User: The target is the flagellar and swarming motility protein from an unclassified Yonginvirus.

Target sequence: MSKQLFEVSEENGTKHSINAAHVVAVVDNGDKGSAIVFGFGGSLNVKESYRSVRGYVKKGLAVAGDTDAE

Starting antibody Fv, numbered sequentially along its heavy (H:) and light (L:) chains: VH: QVQLVQSGAEVRKPGASVTVSCKTSGYTFTYGLVVWVRQAPGQGLEWMGVIDPYDGNPYFAQKFKGRVTLTRDTSTSTVFMELSSLRSDDTAIYYCARLSFEFRGGTLVQRLEFWGQGTLVTVSS VL: DIVMTQSPLSLPVTPGEAASISCRSSQSLLDSSGKYLIDWYLQKPGQSPQLLIYLVSNRATGVPHRFSGSGSGTEFTLKISRVEAEDVGVYYCMQNLNQSTFGQGTKVEIK

The two are predicted to dock like this:
Amino acid sequence: MSKQLFEVSEENGTKHSINAAHVVAVVDNGDKGSAIVFGFGGSLNVKESYRSVRGYVKKGLAVAGDTDAE
Amino acid sequence: QVQLVQSGAEVRKPGASVTVSCKTSGYTFTYGLVVWVRQAPGQGLEWMGVIDPYDGNPYFAQKFKGRVTLTRDTSTSTVFMELSSLRSDDTAIYYCARLSFEFRGGTLVQRLEFWGQGTLVTVSS
Amino acid sequence: DIVMTQSPLSLPVTPGEAASISCRSSQSLLDSSGKYLIDWYLQKPGQSPQLLIYLVSNRATGVPHRFSGSGSGTEFTLKISRVEAEDVGVYYCMQNLNQSTFGQGTKVEIK
Repeated sequence: MSKQLFEVSEENGTKHSINAAHVVAVVDNGDKGSAIVFGFGGSLNVKESYRSVRGYVKKGLAVAGDTDAE
Repeated sequence: QVQLVQSGAEVRKPGASVTVSCKTSGYTFTYGLVVWVRQAPGQGLEWMGVIDPYDGNPYFAQKFKGRVTLTRDTSTSTVFMELSSLRSDDTAIYYCARLSFEFRGGTLVQRLEFWGQGTLVTVSS
Repeated sequence: DIVMTQSPLSLPVTPGEAASISCRSSQSLLDSSGKYLIDWYLQKPGQSPQLLIYLVSNRATGVPHRFSGSGSGTEFTLKISRVEAEDVGVYYCMQNLNQSTFGQGTKVEIK
């Protein structure tokens, strides 16, 4: 598995494996979770909180950052 | 009073680089993405890339990967687009635009409502 | 690559006449949230593009009600019920599903 991947779920339980490098923004949806905005376009509403998803993205980018830190 | 004010027109020779700045005001700089779009003379609009000013994370259209660099300076609320290895077909007006987000009825709405005035870049021998 | 094809490319109109611009995508613009990711822009002569309609049919702030959008799947339409002189310019559709791309533009002119 790529270390850049993290798992999130839609409210209906559908699971997604997300590449942190494809995330360009995370938008807070309060107690309904958050939305992930993709650099290639579109978005995904997820039940995970803004804080959790930001943490997942930061962790995934830290692995990519080791690669990009050349 | 959201405003995006771009730097002035540029003239370059083929093979050079150019940087266009986009100074923002009237909103919190780190809220909302900045998109870059260009328009060659007499032609349509072409999406180039996007940057999140919060962390400086960019995403590029495939056509421009390797030639476009997007950066920002939070102290001046300014985004920068650098295009390298210029060719004559890079002659265009370059626009910055703010992508804003809003939840409406549980749906994330994305809008490019605010545009800079455009910056003409001319690439000629 | 999602190709956006507009028709007509040139649309001369008489003031007060209705106008219709179509946009066809090379694949469905439906996202996972059940929305079609297509917007419409107007670029008036000498100006930057301005958002007109977002997500098929929603008017942007300050856009007159004579502008309306519709469509689904791969077929989308912008209508102007009564064209006014200020409506001249080039209209673009844009998809936002994958690597945002614009249609070629439709130039609306008063004849």

Expert: All structures and effects here are computed predictions, with no experiment to confirm them.

User: What does H:Gln110Leu do in CDR-H3?

Expert: Predicted affinity increases. Glutamine only grazes target Val37, Gly42 and Ser43, whereas leucine packs against Val37 and Gly42. A nonpolar side chain probably suits this small hydrophobic patch better than an amide. The variant becomes the parent sequence, on which further mutations are made.

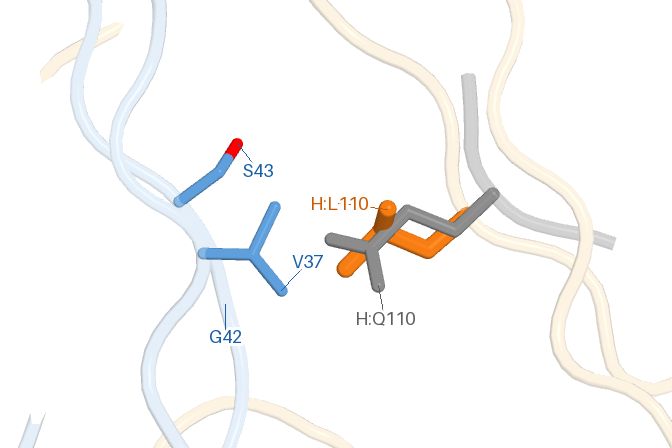
H:Gln110Leu, with the old side chain in gray, the new one in orange, and target Val37, Gly42 and Ser43 in blue. Only one of the repeated predictions is pictured each time, with dashes for its possible hydrogen bonds; the description keeps to bonds found in a majority of the models.

User: What about H:Phe103Asp with H:Leu110Ser, in the same loop?

Expert: Predicted affinity decreases sharply, so the parent sequence stays. H:Phe103 originally rests on target Val27, Asp28, Asn29 and Ala35, and H:Leu110 on Val37 and Gly42. The variant cannot be placed reliably, leaving its contacts unknown. Losing hydrophobic packing while bringing a negative charge near target Asp28 is a plausible cause.

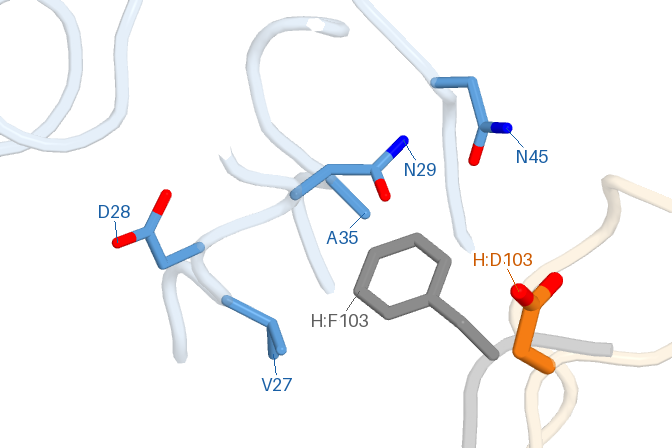
H:Phe103Asp, overlaid on the parent's pose, with target Val27, Asp28, Asn29 and Ala35.

User: How does L:Ser33Gln fare in CDR-L1?

Expert: It is computed to be favorable and joins the parent sequence. Serine has no consistent contact, but glutamine hydrogen-bonds to the backbone of target Ser43 and Asn45 and lies against Leu44. Its extra length appears to bring an amide within reach of this strand.

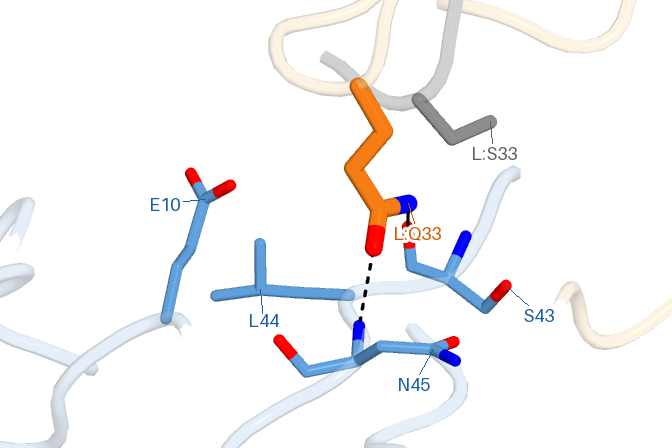
L:Ser33Gln beside target Ser43, Leu44 and Asn45.

User: And L:Ser32Asn with L:Leu37Thr, also in CDR-L1?

Expert: The predicted effect is negative, and neither is kept. L:Ser32 hydrogen-bonds to target Glu10, while asparagine merely brushes Glu10, His16, Ser43 and Leu44. L:Thr37 loses leucine's faint contact with target Gly42, and H:Phe103 stops packing against target Asp28. The lost hydroxyl-to-carboxylate bond may matter, though the mutations are not tested separately.

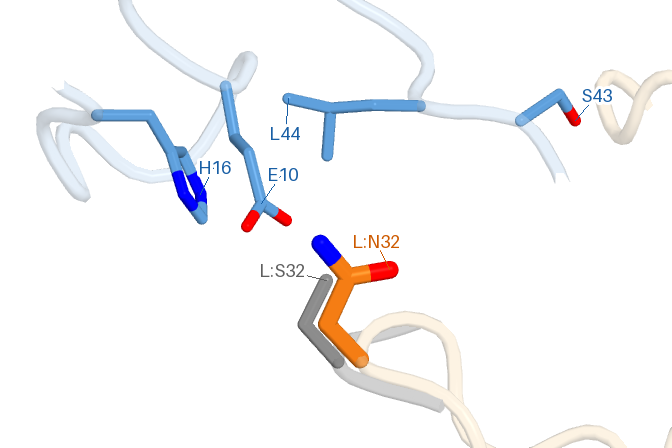
L:Ser32Asn with target Glu10, His16, Ser43 and Leu44.

User: What happens with L:Asn96Pro in CDR-L3?

Expert: Predicted affinity decreases, so the parent sequence stands. Both residues form a backbone hydrogen bond with target Gly42, and L:Gln99 even gains packing against target Phe40. The contacts do not explain the result; proline's rigid ring might strain the loop.

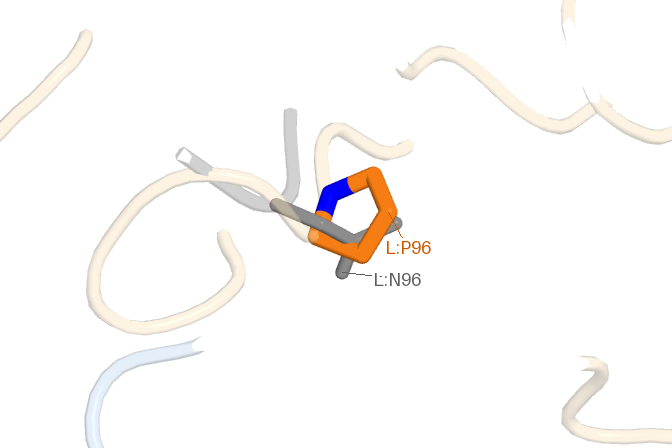
L:Asn96Pro, with no target residue near enough to be drawn.

User: Suppose a variant combines H:Asn57Arg, H:Phe103Trp, L:Asn96Tyr and L:Ser100Thr?

Expert: The predicted effect is positive, and all four enter the parent sequence. In CDR-H2, H:Arg57 keeps the hydrogen bond to the backbone of target Val23 and also reaches Leu61. H:Trp103 retains phenylalanine's packing, extends it to target Asn45, and bonds to the backbone of Asp28, as an indole NH can and a phenyl ring cannot.

In CDR-L3, L:Tyr96 adds packing to its backbone bond with target Gly42. L:Thr100 hydrogen-bonds to the backbone of target Phe40, a residue that serine only skims. Any of these gains could contribute.

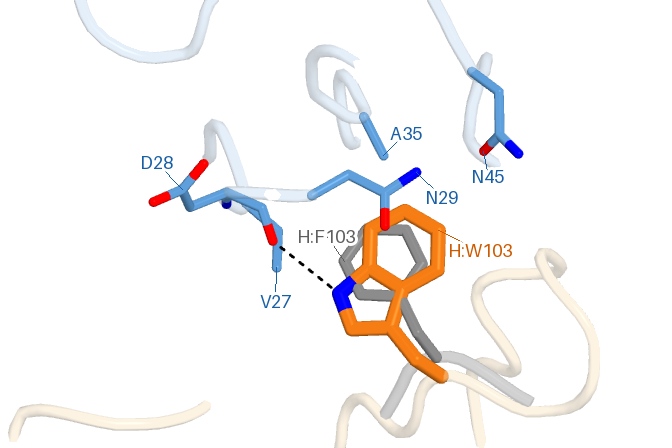
H:Phe103Trp among target Val27, Asp28, Asn29, Ala35 and Asn45.

User: What about H:Asp52Asn, H:Phe101Leu, L:Gln33Asn and L:Leu37Asn?

Expert: Predicted affinity is essentially unchanged, and so the parent sequence remains. H:Asn52 turns aspartate's marginal contact into a hydrogen bond to the backbone of target Val24. However, H:Leu101 gives up target Ala25 and Val27, keeping only Val37. The shorter L:Asn33 still lies against target Asn45 but loses Leu44 and its bonds to the strand backbone. Either residue at L:37 hardly meets target Gly42. Gains and losses may cancel.

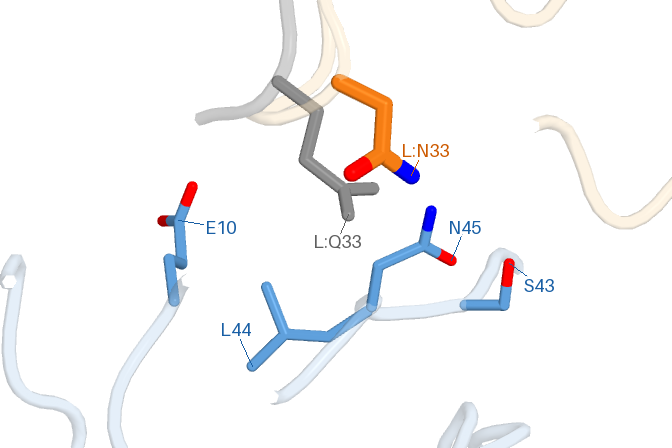
L:Gln33Asn near target Ser43, Leu44 and Asn45.

User: How do H:Arg57Tyr, H:Gly106Gln, L:Asn98Ile and L:Thr100Tyr fare together?

Expert: The predicted effect is neutral, and none is adopted. H:Tyr57 keeps target Leu61 but loses the Val23 bond, while L:Tyr100 trades its bonds with target Phe40 for packing against Gly41. In possible compensation, H:Gln106 adds a hydrogen bond to target Asn29 and contact with Lys32, and H:Asp55 gains a salt bridge with target Arg54. Position L:98 stays at the fringe of target Phe40.

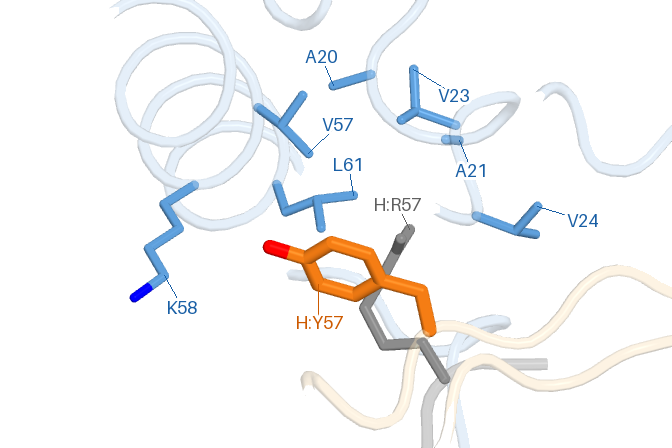
H:Arg57Tyr with target Val23, Val24 and Leu61.

User: What does H:Trp103Gln do alone?

Expert: Predicted affinity holds about level, and tryptophan stays. Glutamine loses most of the ring's contacts but still meets target Asn29 and hydrogen-bonds to Asn45. H:Leu108 gains packing and a backbone bond with target Ser43, while H:Phe101 loses target Ala25. The new contacts seem able to substitute for the ring.

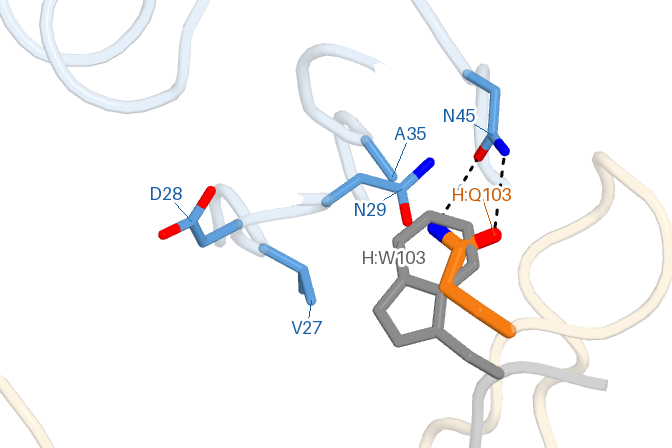
H:Trp103Gln beside target Val27, Asp28, Asn29 and Asn45.

User: And H:Tyr59Glu in CDR-H2?

Expert: It is computed to be unfavorable and is dropped. Tyrosine lies across target His22, Gly39 and Phe40. Glutamate keeps the first two and hydrogen-bonds to His22, but loses Phe40. The new polar bond apparently cannot replace the packing between aromatic residues.

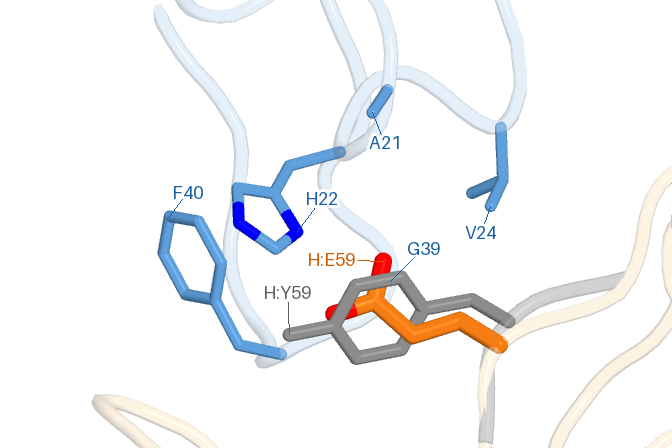
H:Tyr59Glu with target His22, Gly39 and Phe40.

User: What about H:Gly106Leu in CDR-H3?

Expert: It is computed to be neutral, so glycine remains. The backbone bond to target Asn45 persists, and leucine reaches Lys32. H:Trp103 also picks up target Ser34, and the backbone of H:Gly105 bonds to target Asn29. These additions bring no clear benefit, for reasons the contacts leave open.

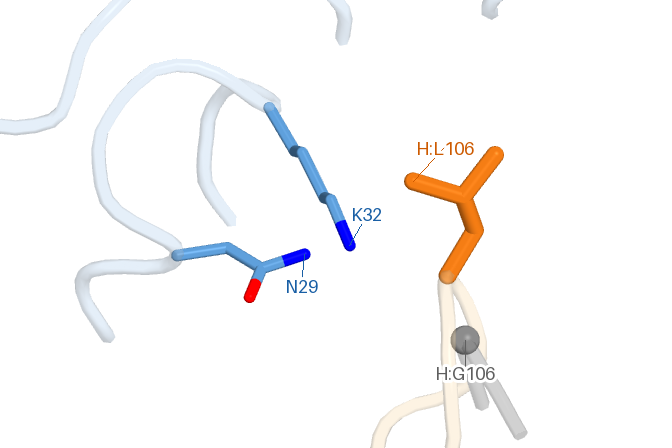
H:Gly106Leu near target Asn29 and Lys32.

User: What follows from H:Trp103Phe, H:Thr107Asn, H:Leu110Gln and L:Asn98Ser?

Expert: Predicted affinity decreases, and the parent sequence is retained. H:Phe103 lacks tryptophan's bond to target Asp28 and its packing against Asn45. H:Gln110 only grazes target Val37 and loses Gly42. Positions H:107 and L:98 remain marginal, near target Asn45 and Phe40 respectively. Among other shifts, L:Gln33 loses its bond to target Asn45. Reversing the favorable H:Gln110Leu mutation probably accounts for part of the decline.

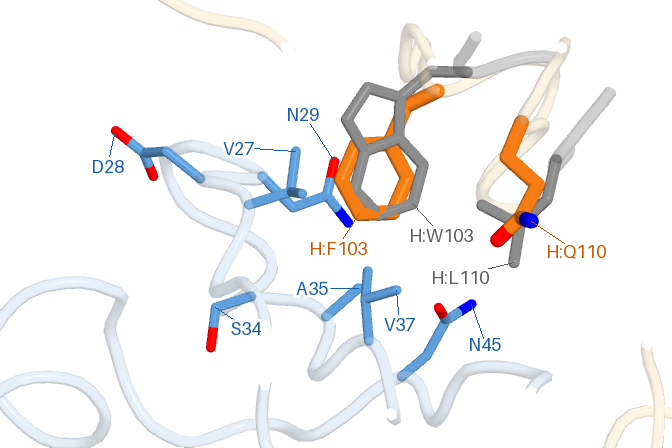
H:Trp103Phe and H:Leu110Gln with target Val27, Asp28, Val37 and Asn45.

User: How about H:Trp103Leu with H:Leu108Phe?

Expert: The predicted effect is strongly negative, and both are discarded. Of tryptophan's broad footprint, H:Leu103 keeps only a faint touch on target Asn29. H:Phe108 adds target Val37 and Ser43 to leucine's Val27 and Ala35, while H:Phe101 loses target Ala25. Since glutamine is tolerated at H:103, losing the ring is an incomplete explanation. Leucine cannot form a substitute side-chain hydrogen bond, and the bulkier H:Phe108 may displace the loop.

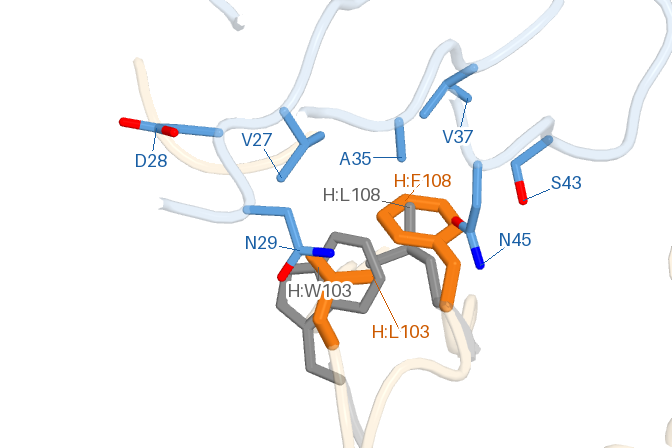
H:Leu108Phe and H:Trp103Leu with target Val27, Asn29, Ala35, Val37 and Ser43.

User: And H:Asp52Thr, H:Tyr59Gln, H:Gly106Tyr and L:Leu97Phe?

Expert: This variant is computed to be highly unfavorable and is set aside. H:Gln59 bonds to the backbone of target Ala21 and His22 but leaves Gly39 and Phe40. L:Phe97 loses a faint contact with target Phe40, L:Gln99 its backbone bond to that residue, and H:Leu110 its packing against target Gly42. H:Thr52 gains a bond to target Val24, and H:Tyr106 adds packing against target Asn45. A loosened hold around Phe40 is a likely cause, echoing H:Tyr59Glu, though no mutation is isolated here.

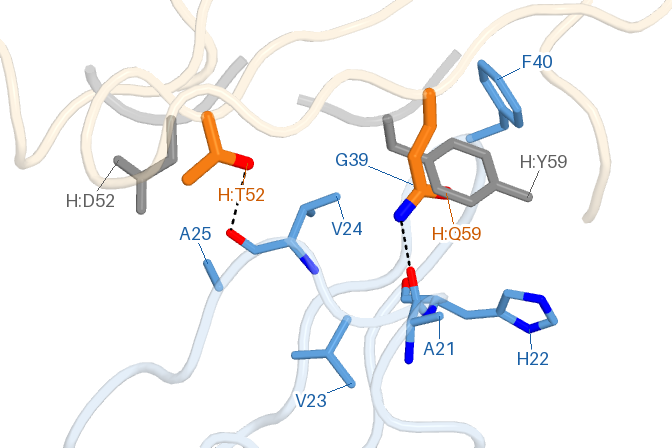
H:Tyr59Gln and H:Asp52Thr with target Ala21, His22, Val24, Gly39 and Phe40.

User: What does H:Phe101Leu do with L:Asn98Gly?

Expert: Predicted affinity increases, and both join the parent sequence. In CDR-H3, leucine again keeps target Val37 while losing Ala25 and Val27, though H:Leu33 now covers Ala25. L:Gly98, like asparagine, scarcely reaches target Phe40, and L:Gln99 loses its backbone bond there. These contacts do not account for the gain. Glycine might relax CDR-L3, but neither mutation is tested alone.

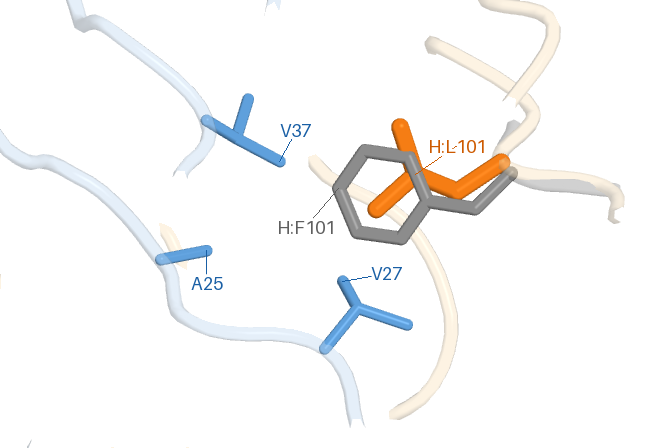
H:Phe101Leu beside target Ala25, Val27 and Val37.

User: Which design is best overall, and what does this target want from a binder?

Expert: The best carries H:Asn57Arg, H:Phe101Leu, H:Phe103Trp, H:Gln110Leu, L:Ser33Gln, L:Asn96Tyr, L:Asn98Gly and L:Ser100Thr. Its predicted affinity is far above the starting design's, and its interface is modelled with confidence.

Its sequence: VH: QVQLVQSGAEVRKPGASVTVSCKTSGYTFTYGLVVWVRQAPGQGLEWMGVIDPYDGRPYFAQKFKGRVTLTRDTSTSTVFMELSSLRSDDTAIYYCARLSLEWRGGTLVLRLEFWGQGTLVTVSS VL: DIVMTQSPLSLPVTPGEAASISCRSSQSLLDSQGKYLIDWYLQKPGQSPQLLIYLVSNRATGVPHRFSGSGSGTEFTLKISRVEAEDVGVYYCMQYLGQTTFGQGTKVEIK

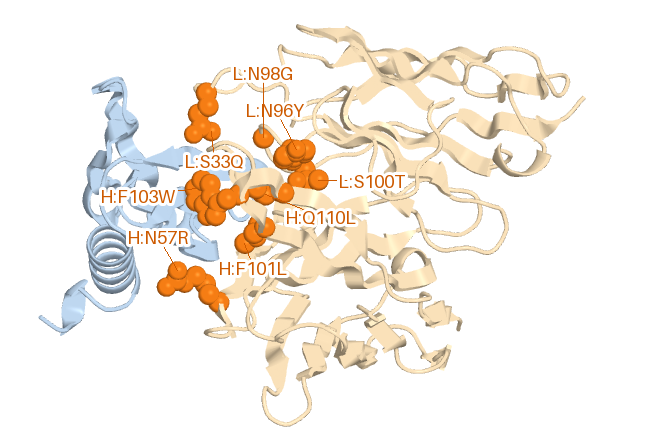
The whole final complex, with the target in pale blue, the binder in pale orange and the mutated side chains as orange spheres.

The predictions favor nonpolar CDR-H3 side chains over target Val27, Ala35, Val37 and Gly42: leucines at H:101, H:108 and H:110, with the clearest evidence at H:110. At H:103 they favor a residue that both packs and hydrogen-bonds, with tryptophan and glutamine performing similarly.

Around target Gly39 to Gly42, they favor an aromatic H:Tyr59, alongside backbone bonds from L:Tyr96 and L:Thr100, which arrive in a group with H:Arg57. In CDR-L1, they favor polar side chains of suitable length: L:Ser32 for target Glu10, and L:Gln33 for the backbone of target Ser43 and Asn45.

They disfavor proline at L:96, glutamate at H:59, and variants that put polar residues at H:110 or pair H:Leu103 with H:Phe108. Extra bulk at H:106 brings no predicted gain.